The target was a putative Se/S carrier protein-like domain-containing protein from Actinomycetota.

Target sequence: MREPTVPYVVYGFGSTHDALVGERTLLEADVTTVTIPTPKGIGGLCGISLRVPWLEGADADVALLRAGCRWTARIEMLDF

Starting minibinder: QRRFEELMKDYGGSPEEMLAELFQDYQNEIAARDNGEVSVKEGNETIRVLEEWMDMTIEEIEAQQ

Predicted structure:
């Protein structure tokens, strides 16, 4: 794994359908969101995940939970 | 495209592996639409996104040849 330049949180889902609902939810909540290939080595997830700046992670958690968008994995990507 | 190329650097696998993952997701969404697990409209939209991602991944494979 290459060292990230900016800390992120990655949300993985069990299907692309669920990931896209999550993306729409975060964008409607004005959470900065990038759709990325799911980092290799995380099992049980579809190939598409959502990446959010680490500092917005709490806002993303709230928005997804309020919308009933349940992630299957949540990974904090820290420098180091 | 250039943004996708940068995202592939963080993926940790080859574009061929990504394509296989996306194709599995694509088949799974077709099945979910056809089985009524998702609406036809939402299933078709998800399929279209997967087709776009597969196309970008194929371009990455070709760029490496």
């Amino acid at each position: 794994m290459r060292e990230p330049t900016v800390p992120y949180v990655v949300y993985g889902f069990g299907s692309t359908h669920d990931a896209l609902v999550g993306e729409r939810t975060l964008l409607e909540a004005d959470v900065t969101t990038v759709t990325i290939p799911t980092p290799k080595g995380i099992g049980g997830l579809c190939g598409i995940s959502l990446r959010v700046p680490w500092l917005e992670g709490a806002d993303a958690d709230v928005a997804l939970l309020r919308a009933g968008c349940r992630w299957t994995a949540r990974i904090e990507m820290l420098d180091f | 495209q250039r943004r996708f190329e940068e995202l592939m650097k963080d993926y940790g696998g080859s574009p061929e592996e990504m394509l296989a993952e996306l194709f599995q997701d694509y088949q799974n969404e077709i099945a979910a639409r056809d089985n009524g697990e998702v609406s036809v409209k939402e299933g078709n939209e998800t399929i279209r996104v997967l087709e776009e991602w597969m196309d970008m991944t194929i371009e990455e494979i070709e760029a490496q040849q």

All structures and binding effects described here were predicted by computation rather than measured.

## Design 1: K9R and G13D

Binder K9, in helix 1, grazed target R2, while the loop residue G13 grazed target K40. With K9R and G13D, predicted affinity worsened greatly, and the starting sequence remained the working design. No reliable binding position emerged. The loop may have needed glycine's flexibility, but neither mutation was tested alone.

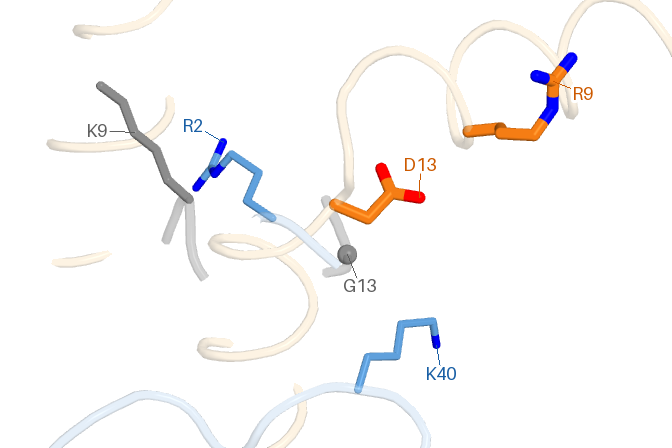
G13D and K9R overlaid on the earlier pose near target R2 and K40, with old side chains gray, new ones orange and target residues blue. Here and below, any dashes link polar atoms that lie close in one sampled model; only those that persist from model to model count as bonds in the text.

## Design 2: V49F and W53V

In binder helix 3, V49 touched target L20, and W53 lay against target T35, I36, P37 and I48. When evaluated, V49F and W53V badly hurt predicted binding. F49 reached target T16, L20 and I48, but V53 made no lasting contact, and the binder shifted. Valine was probably too small to cover tryptophan's largely nonpolar patch.

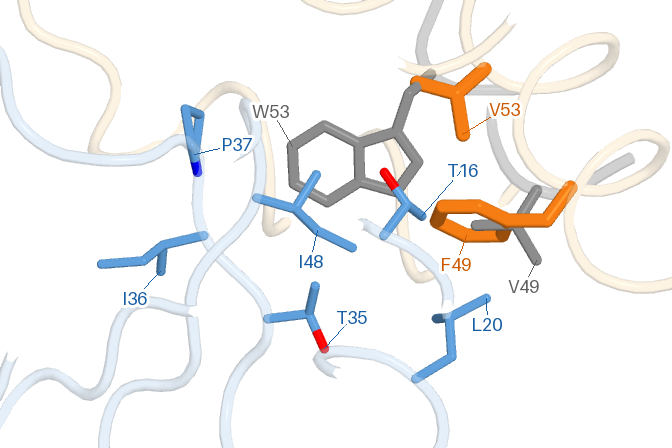
V49F and W53V with target T16, L20, T35, I36, P37 and I48.

## Design 3: E17A and V49A

E17, in binder helix 2, formed a salt bridge with target K40, and V49 met target L20. Compared with the working design, E17A and V49A produced much looser predicted binding. The binder could not be placed with confidence. Losing the charge pair, shrinking the hydrophobic contact, or both could have been responsible.

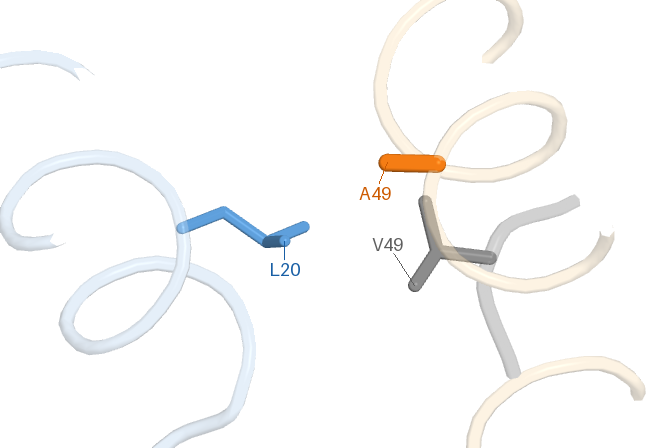
V49A beside target L20.

## Design 4: E17Q, L22K and E29A

Along binder helix 2, E17 paired with target K40, L22 rested on target I48, and E29 brushed target H17. Swapping in E17Q, L22K and E29A left a far weaker predicted binder. Its placement was uncertain. Plausible costs included neutralizing the partner of K40 and putting a charge beside nonpolar I48.

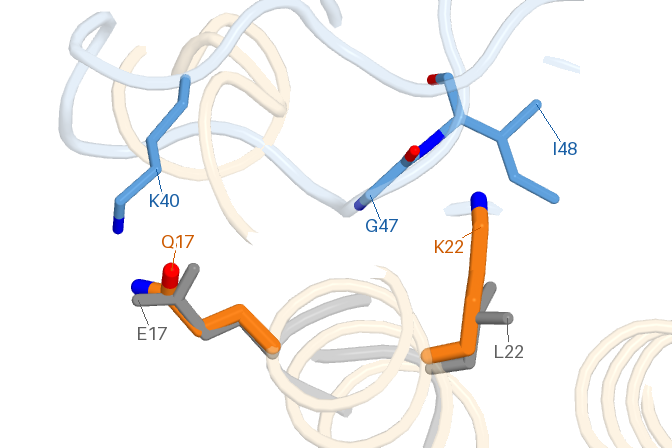
L22K and E17Q overlaid on the earlier pose near target K40, G47 and I48.

## Design 5: M18F and E37D

M18, in binder helix 2, lay against target P37 and G47, while the loop residue E37 had no persistent target contact. After M18F and E37D, predicted binding improved, and both entered the working design.

F18 kept methionine's partners, D37 stayed unengaged, and binder L22 eased away from target I48. A rigid aromatic ring may have suited the proline and glycine surface better than a flexible chain, although its contribution was not isolated.

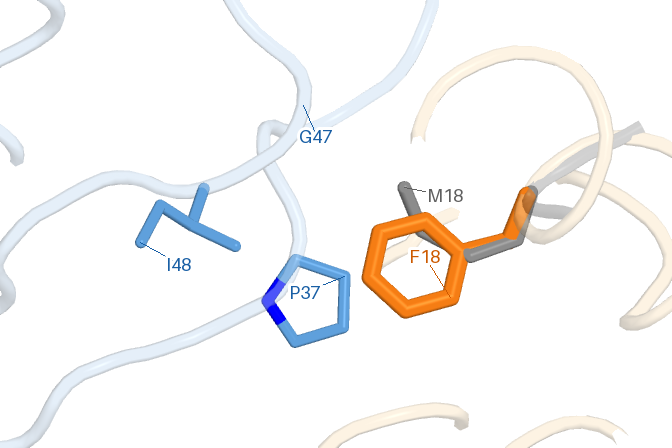
M18F with target P37, G47 and I48.

## Design 6: D10Y, V38S and T46S

D10, in binder helix 1, formed a salt bridge with target R51. The binder's loop residue V38 touched target H17, and T46 in helix 3 met target T16, H17 and L20. With D10Y, V38S and T46S, predicted affinity was roughly maintained, and the mutations were not kept.

Y10 contacted target I36 and hydrogen-bonded to R51, while binder E29 gained hydrogen bonds to the backbone of T16 and H17. Both serines made less contact than their predecessors, so gains and losses may have cancelled.

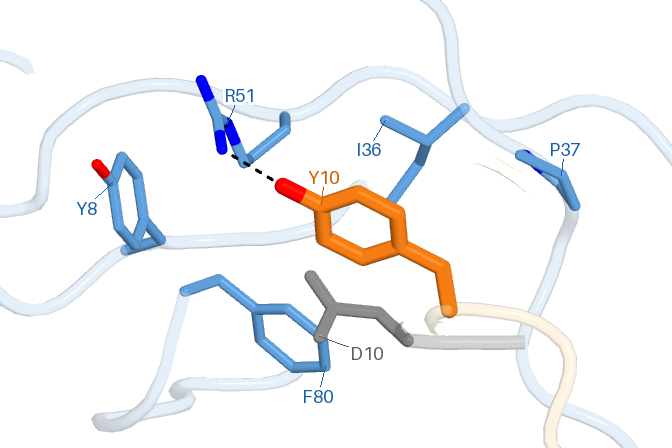
D10Y with target Y8, I36, P37, R51 and F80.

## Design 7: F18Y and T46H

Binder F18 covered target P37 and G47, and T46 sat against target T16, H17 and L20. On evaluation, F18Y and T46H hurt predicted binding. Y18 kept its partners and added a hydrogen bond to the G47 backbone, but H46 lost T16, and binder V38 and E42 no longer rested on H17. The bulkier histidine may have disturbed the fit along the target helix.

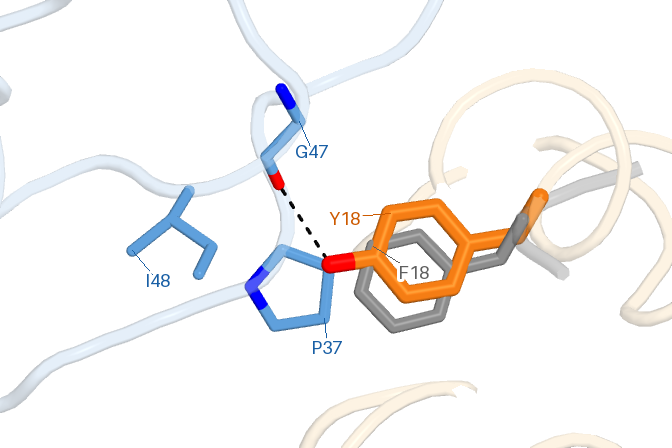
F18Y with target P37, G47 and I48.

## Design 8: E17R, L22I and E42R

Binder E17 paired with target K40, L22 skimmed target I48, and E42 in helix 3 leaned on target H17. Relative to the working design, E17R, L22I and E42R produced far looser predicted binding. No dependable model of the complex resulted. The arginines may have been repelled by target K40 and R24.

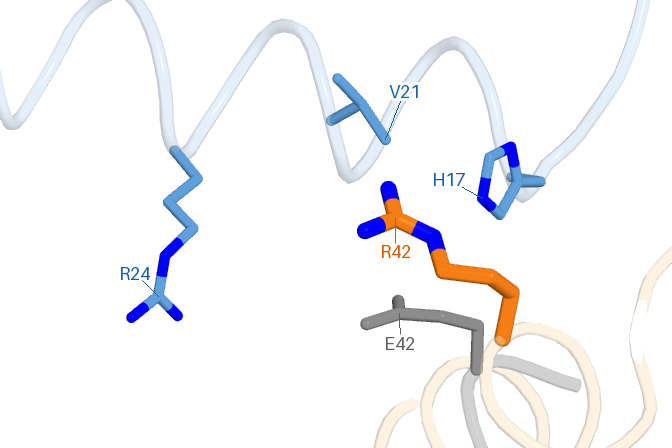
E42R with target H17, V21 and R24.

## Design 9: E5A, E21D and E29S

E5, in binder helix 1, had no regular target partner. In helix 2, E21 grazed target K40 and G47, and E29 grazed target H17. Swapping in E5A, E21D and E29S gave a stronger predicted binder, which became the working design. Neither A5 nor D21 engaged the target consistently, and S29 only brushed target T16. These contacts did not explain the gain.

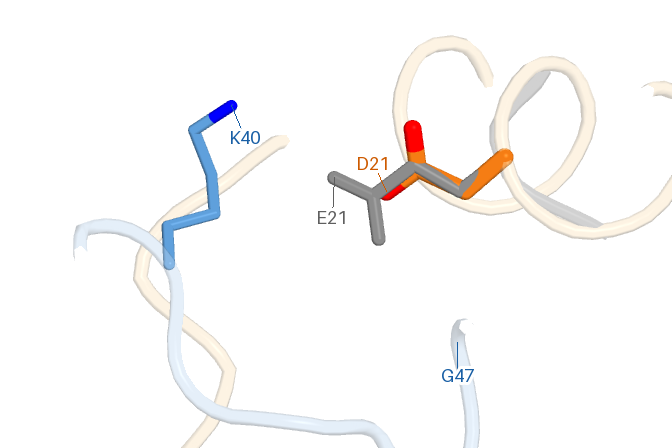
E21D with target K40 and G47.

## Design 10: D25H and E42W

D25, in binder helix 2, touched target C46 and hydrogen-bonded to the backbone of target G47. Binder E42 now hydrogen-bonded to target H17. After D25H and E42W, predicted binding was sharply reduced. The binder found no convincing orientation, perhaps because bulky rings could not reproduce the carboxylates' hydrogen bonds.

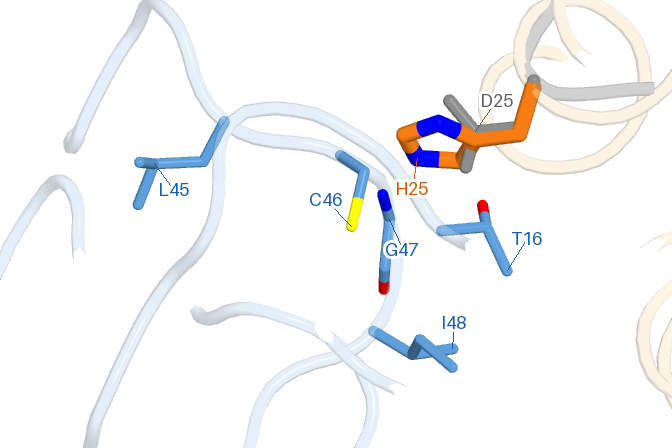
D25H overlaid on the earlier pose near target T16, L45, C46, G47 and I48.

## Design 11: D25S and S29N

Binder D25 held the target loop at C46 and G47, while S29 lightly touched target T16. With D25S and S29N, predicted affinity worsened greatly. The binding geometry was unresolved. Serine may have been too short to reach the G47 backbone, though N29 could also have contributed.

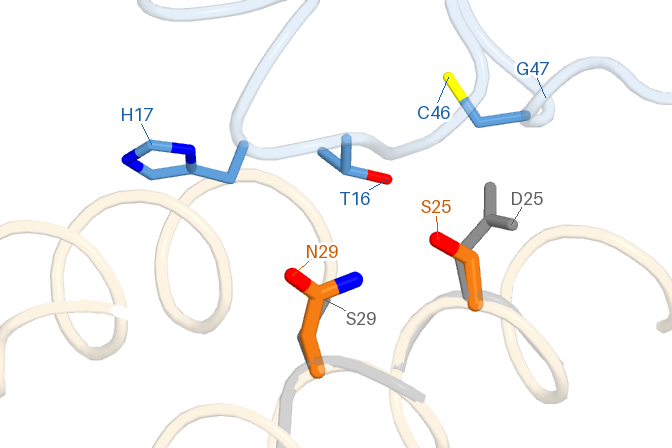
D25S and S29N overlaid on the earlier pose near target T16, H17, C46 and G47.

## Design 12: E17Q and E42V

Binder E17 supplied the salt bridge to target K40, and E42 the hydrogen bond to target H17. Evaluated together, E17Q and E42V hurt predicted binding. Q17 scarcely reached K40, V42 met H17 without a hydrogen bond, and contacts from binder V38 to H17 and from W53 to target I36 were lost. Neutral side chains seemed less suited to these basic and polar partners.

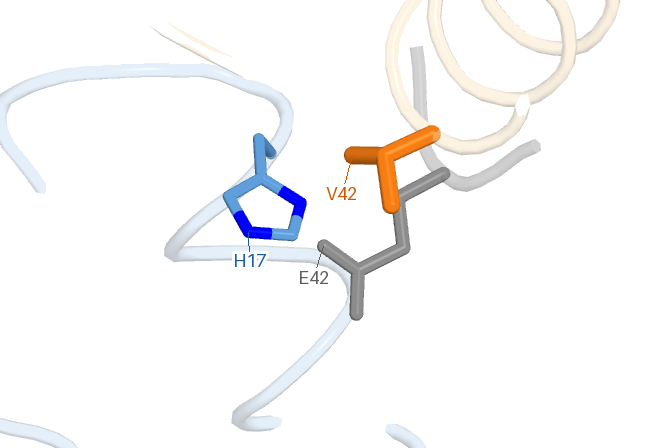
E42V beside target H17.

## Design 13: M8L and D10G

In binder helix 1, M8 rested on target P37, and D10 paired with target R51. Compared with the working design, M8L and D10G produced tighter predicted binding, and both were carried forward.

L8 retained P37, G10 grazed target P39, and binder Y11 came off P37. The R51 salt bridge therefore appeared dispensable. Branched leucine may have fitted the proline better, or glycine may have let the helix end adjust.

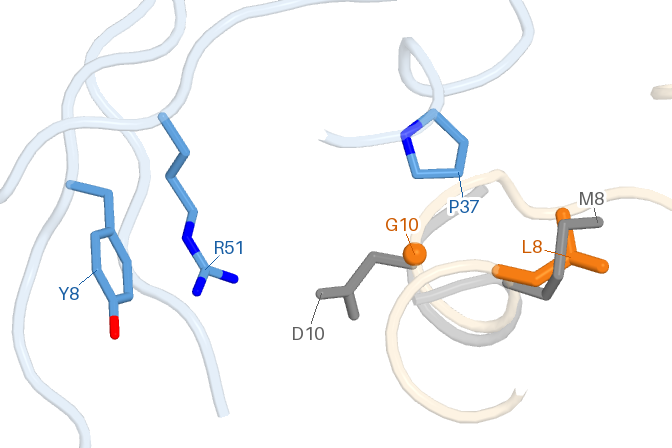
D10G and M8L with target Y8, P37 and R51.

## Design 14: S29E and W53Q

Binder S29 skimmed target T16, and W53 spanned the target strand residues T35, I36, P37 and I48. Swapping in S29E and W53Q left a much weaker predicted binder. E29 only brushed target H17, Q53 held no stable contact, and binder L8 lost P37. Polar glutamine was probably a poor substitute for a broad aromatic face.

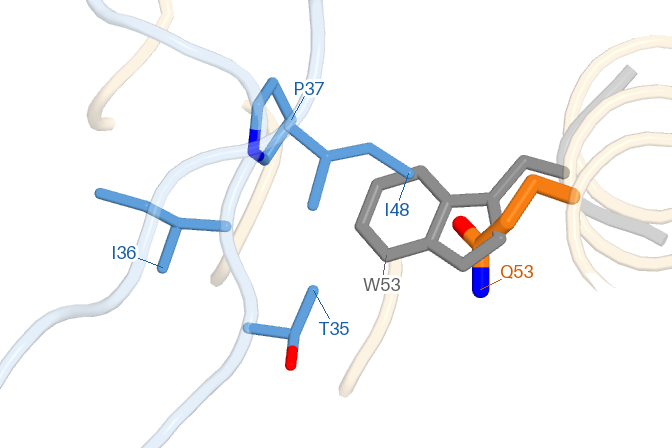
W53Q with target T35, I36, P37 and I48.

## Design 15: F18M, V38Y and W53M

Binder F18 met target P37 and G47, V38 met target H17, and W53 covered the target strands. After F18M, V38Y and W53M, predicted binding was greatly reduced. Y38 still touched H17, but M18 kept only P37 and M53 only I48. Hydrophobic character alone apparently could not replace the rings' size and shape.

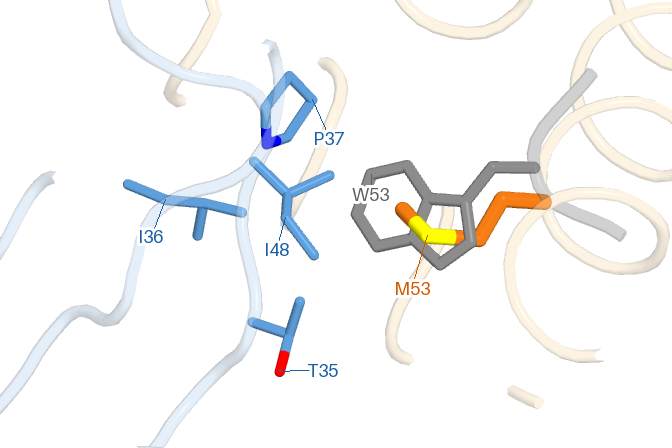
W53M with target T35, I36, P37 and I48.

## Design 16: L8M and S29Y

Binder L8 lay against target P37, and S29 grazed target T16. With L8M and S29Y, predicted affinity worsened greatly. M8 made only glancing contact with P37, while Y29 settled against target H17 and binder Y11 regained P37. A poorer fit at position 8 or excess bulk at 29 may have outweighed the added contacts.

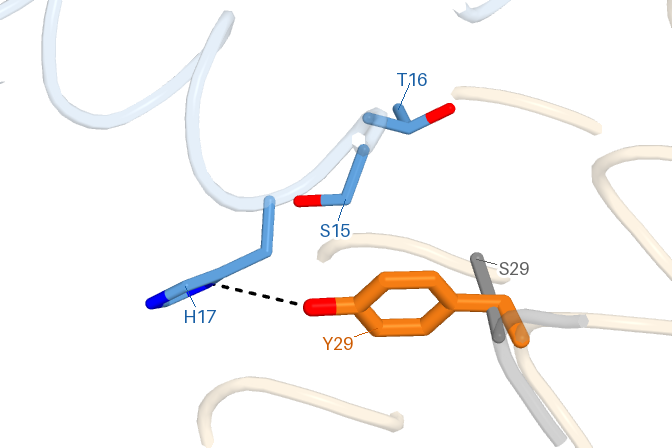
S29Y with target S15, T16 and H17.

## The final design

Design 13 was the best overall, with far better predicted binding than the start and a confidently modelled interface. It carried E5A, M8L, D10G, M18F, E21D, E29S and E37D.

Final sequence: QRRFAELLKGYGGSPEEFLADLFQDYQNSIAARDNGDVSVKEGNETIRVLEEWMDMTIEEIEAQQ

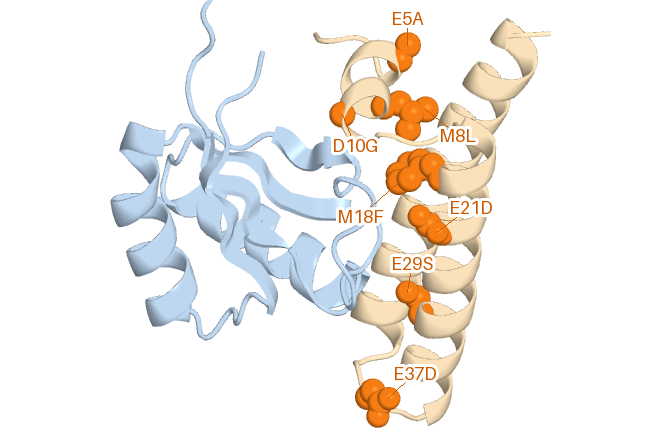
The final complex, with the target pale blue, the binder pale orange and side chains that differ from the start as orange spheres.

## What the predictions favored

Because mutations always came in groups, the preferences at single positions were inferred. The predictions favored a hydrophobic center, with binder W53 across target T35, I36, P37 and I48, F18 on target P37 and G47, and L8 on P37. Nearby, binder L7 met target V34. Modestly sized, uncharged side chains at binder V38, T46, V49 and L50 covered the target helix at T16, H17 and L20.

Around this center, the favored binder placed acidic side chains precisely: E17 against target K40, D25 at the target G47 backbone, and E42 in a salt bridge with target R24 in the final model. Binder Y11 also held K40, partly through a hydrogen bond between backbones. Serine served well at binder position 29, and position 10 needed no salt bridge.

The predictions argued against replacing binder W53 with smaller residues, removing or reversing the charges at 17, 25 and 42, putting lysine at 22, and adding bulk at 29 or 46.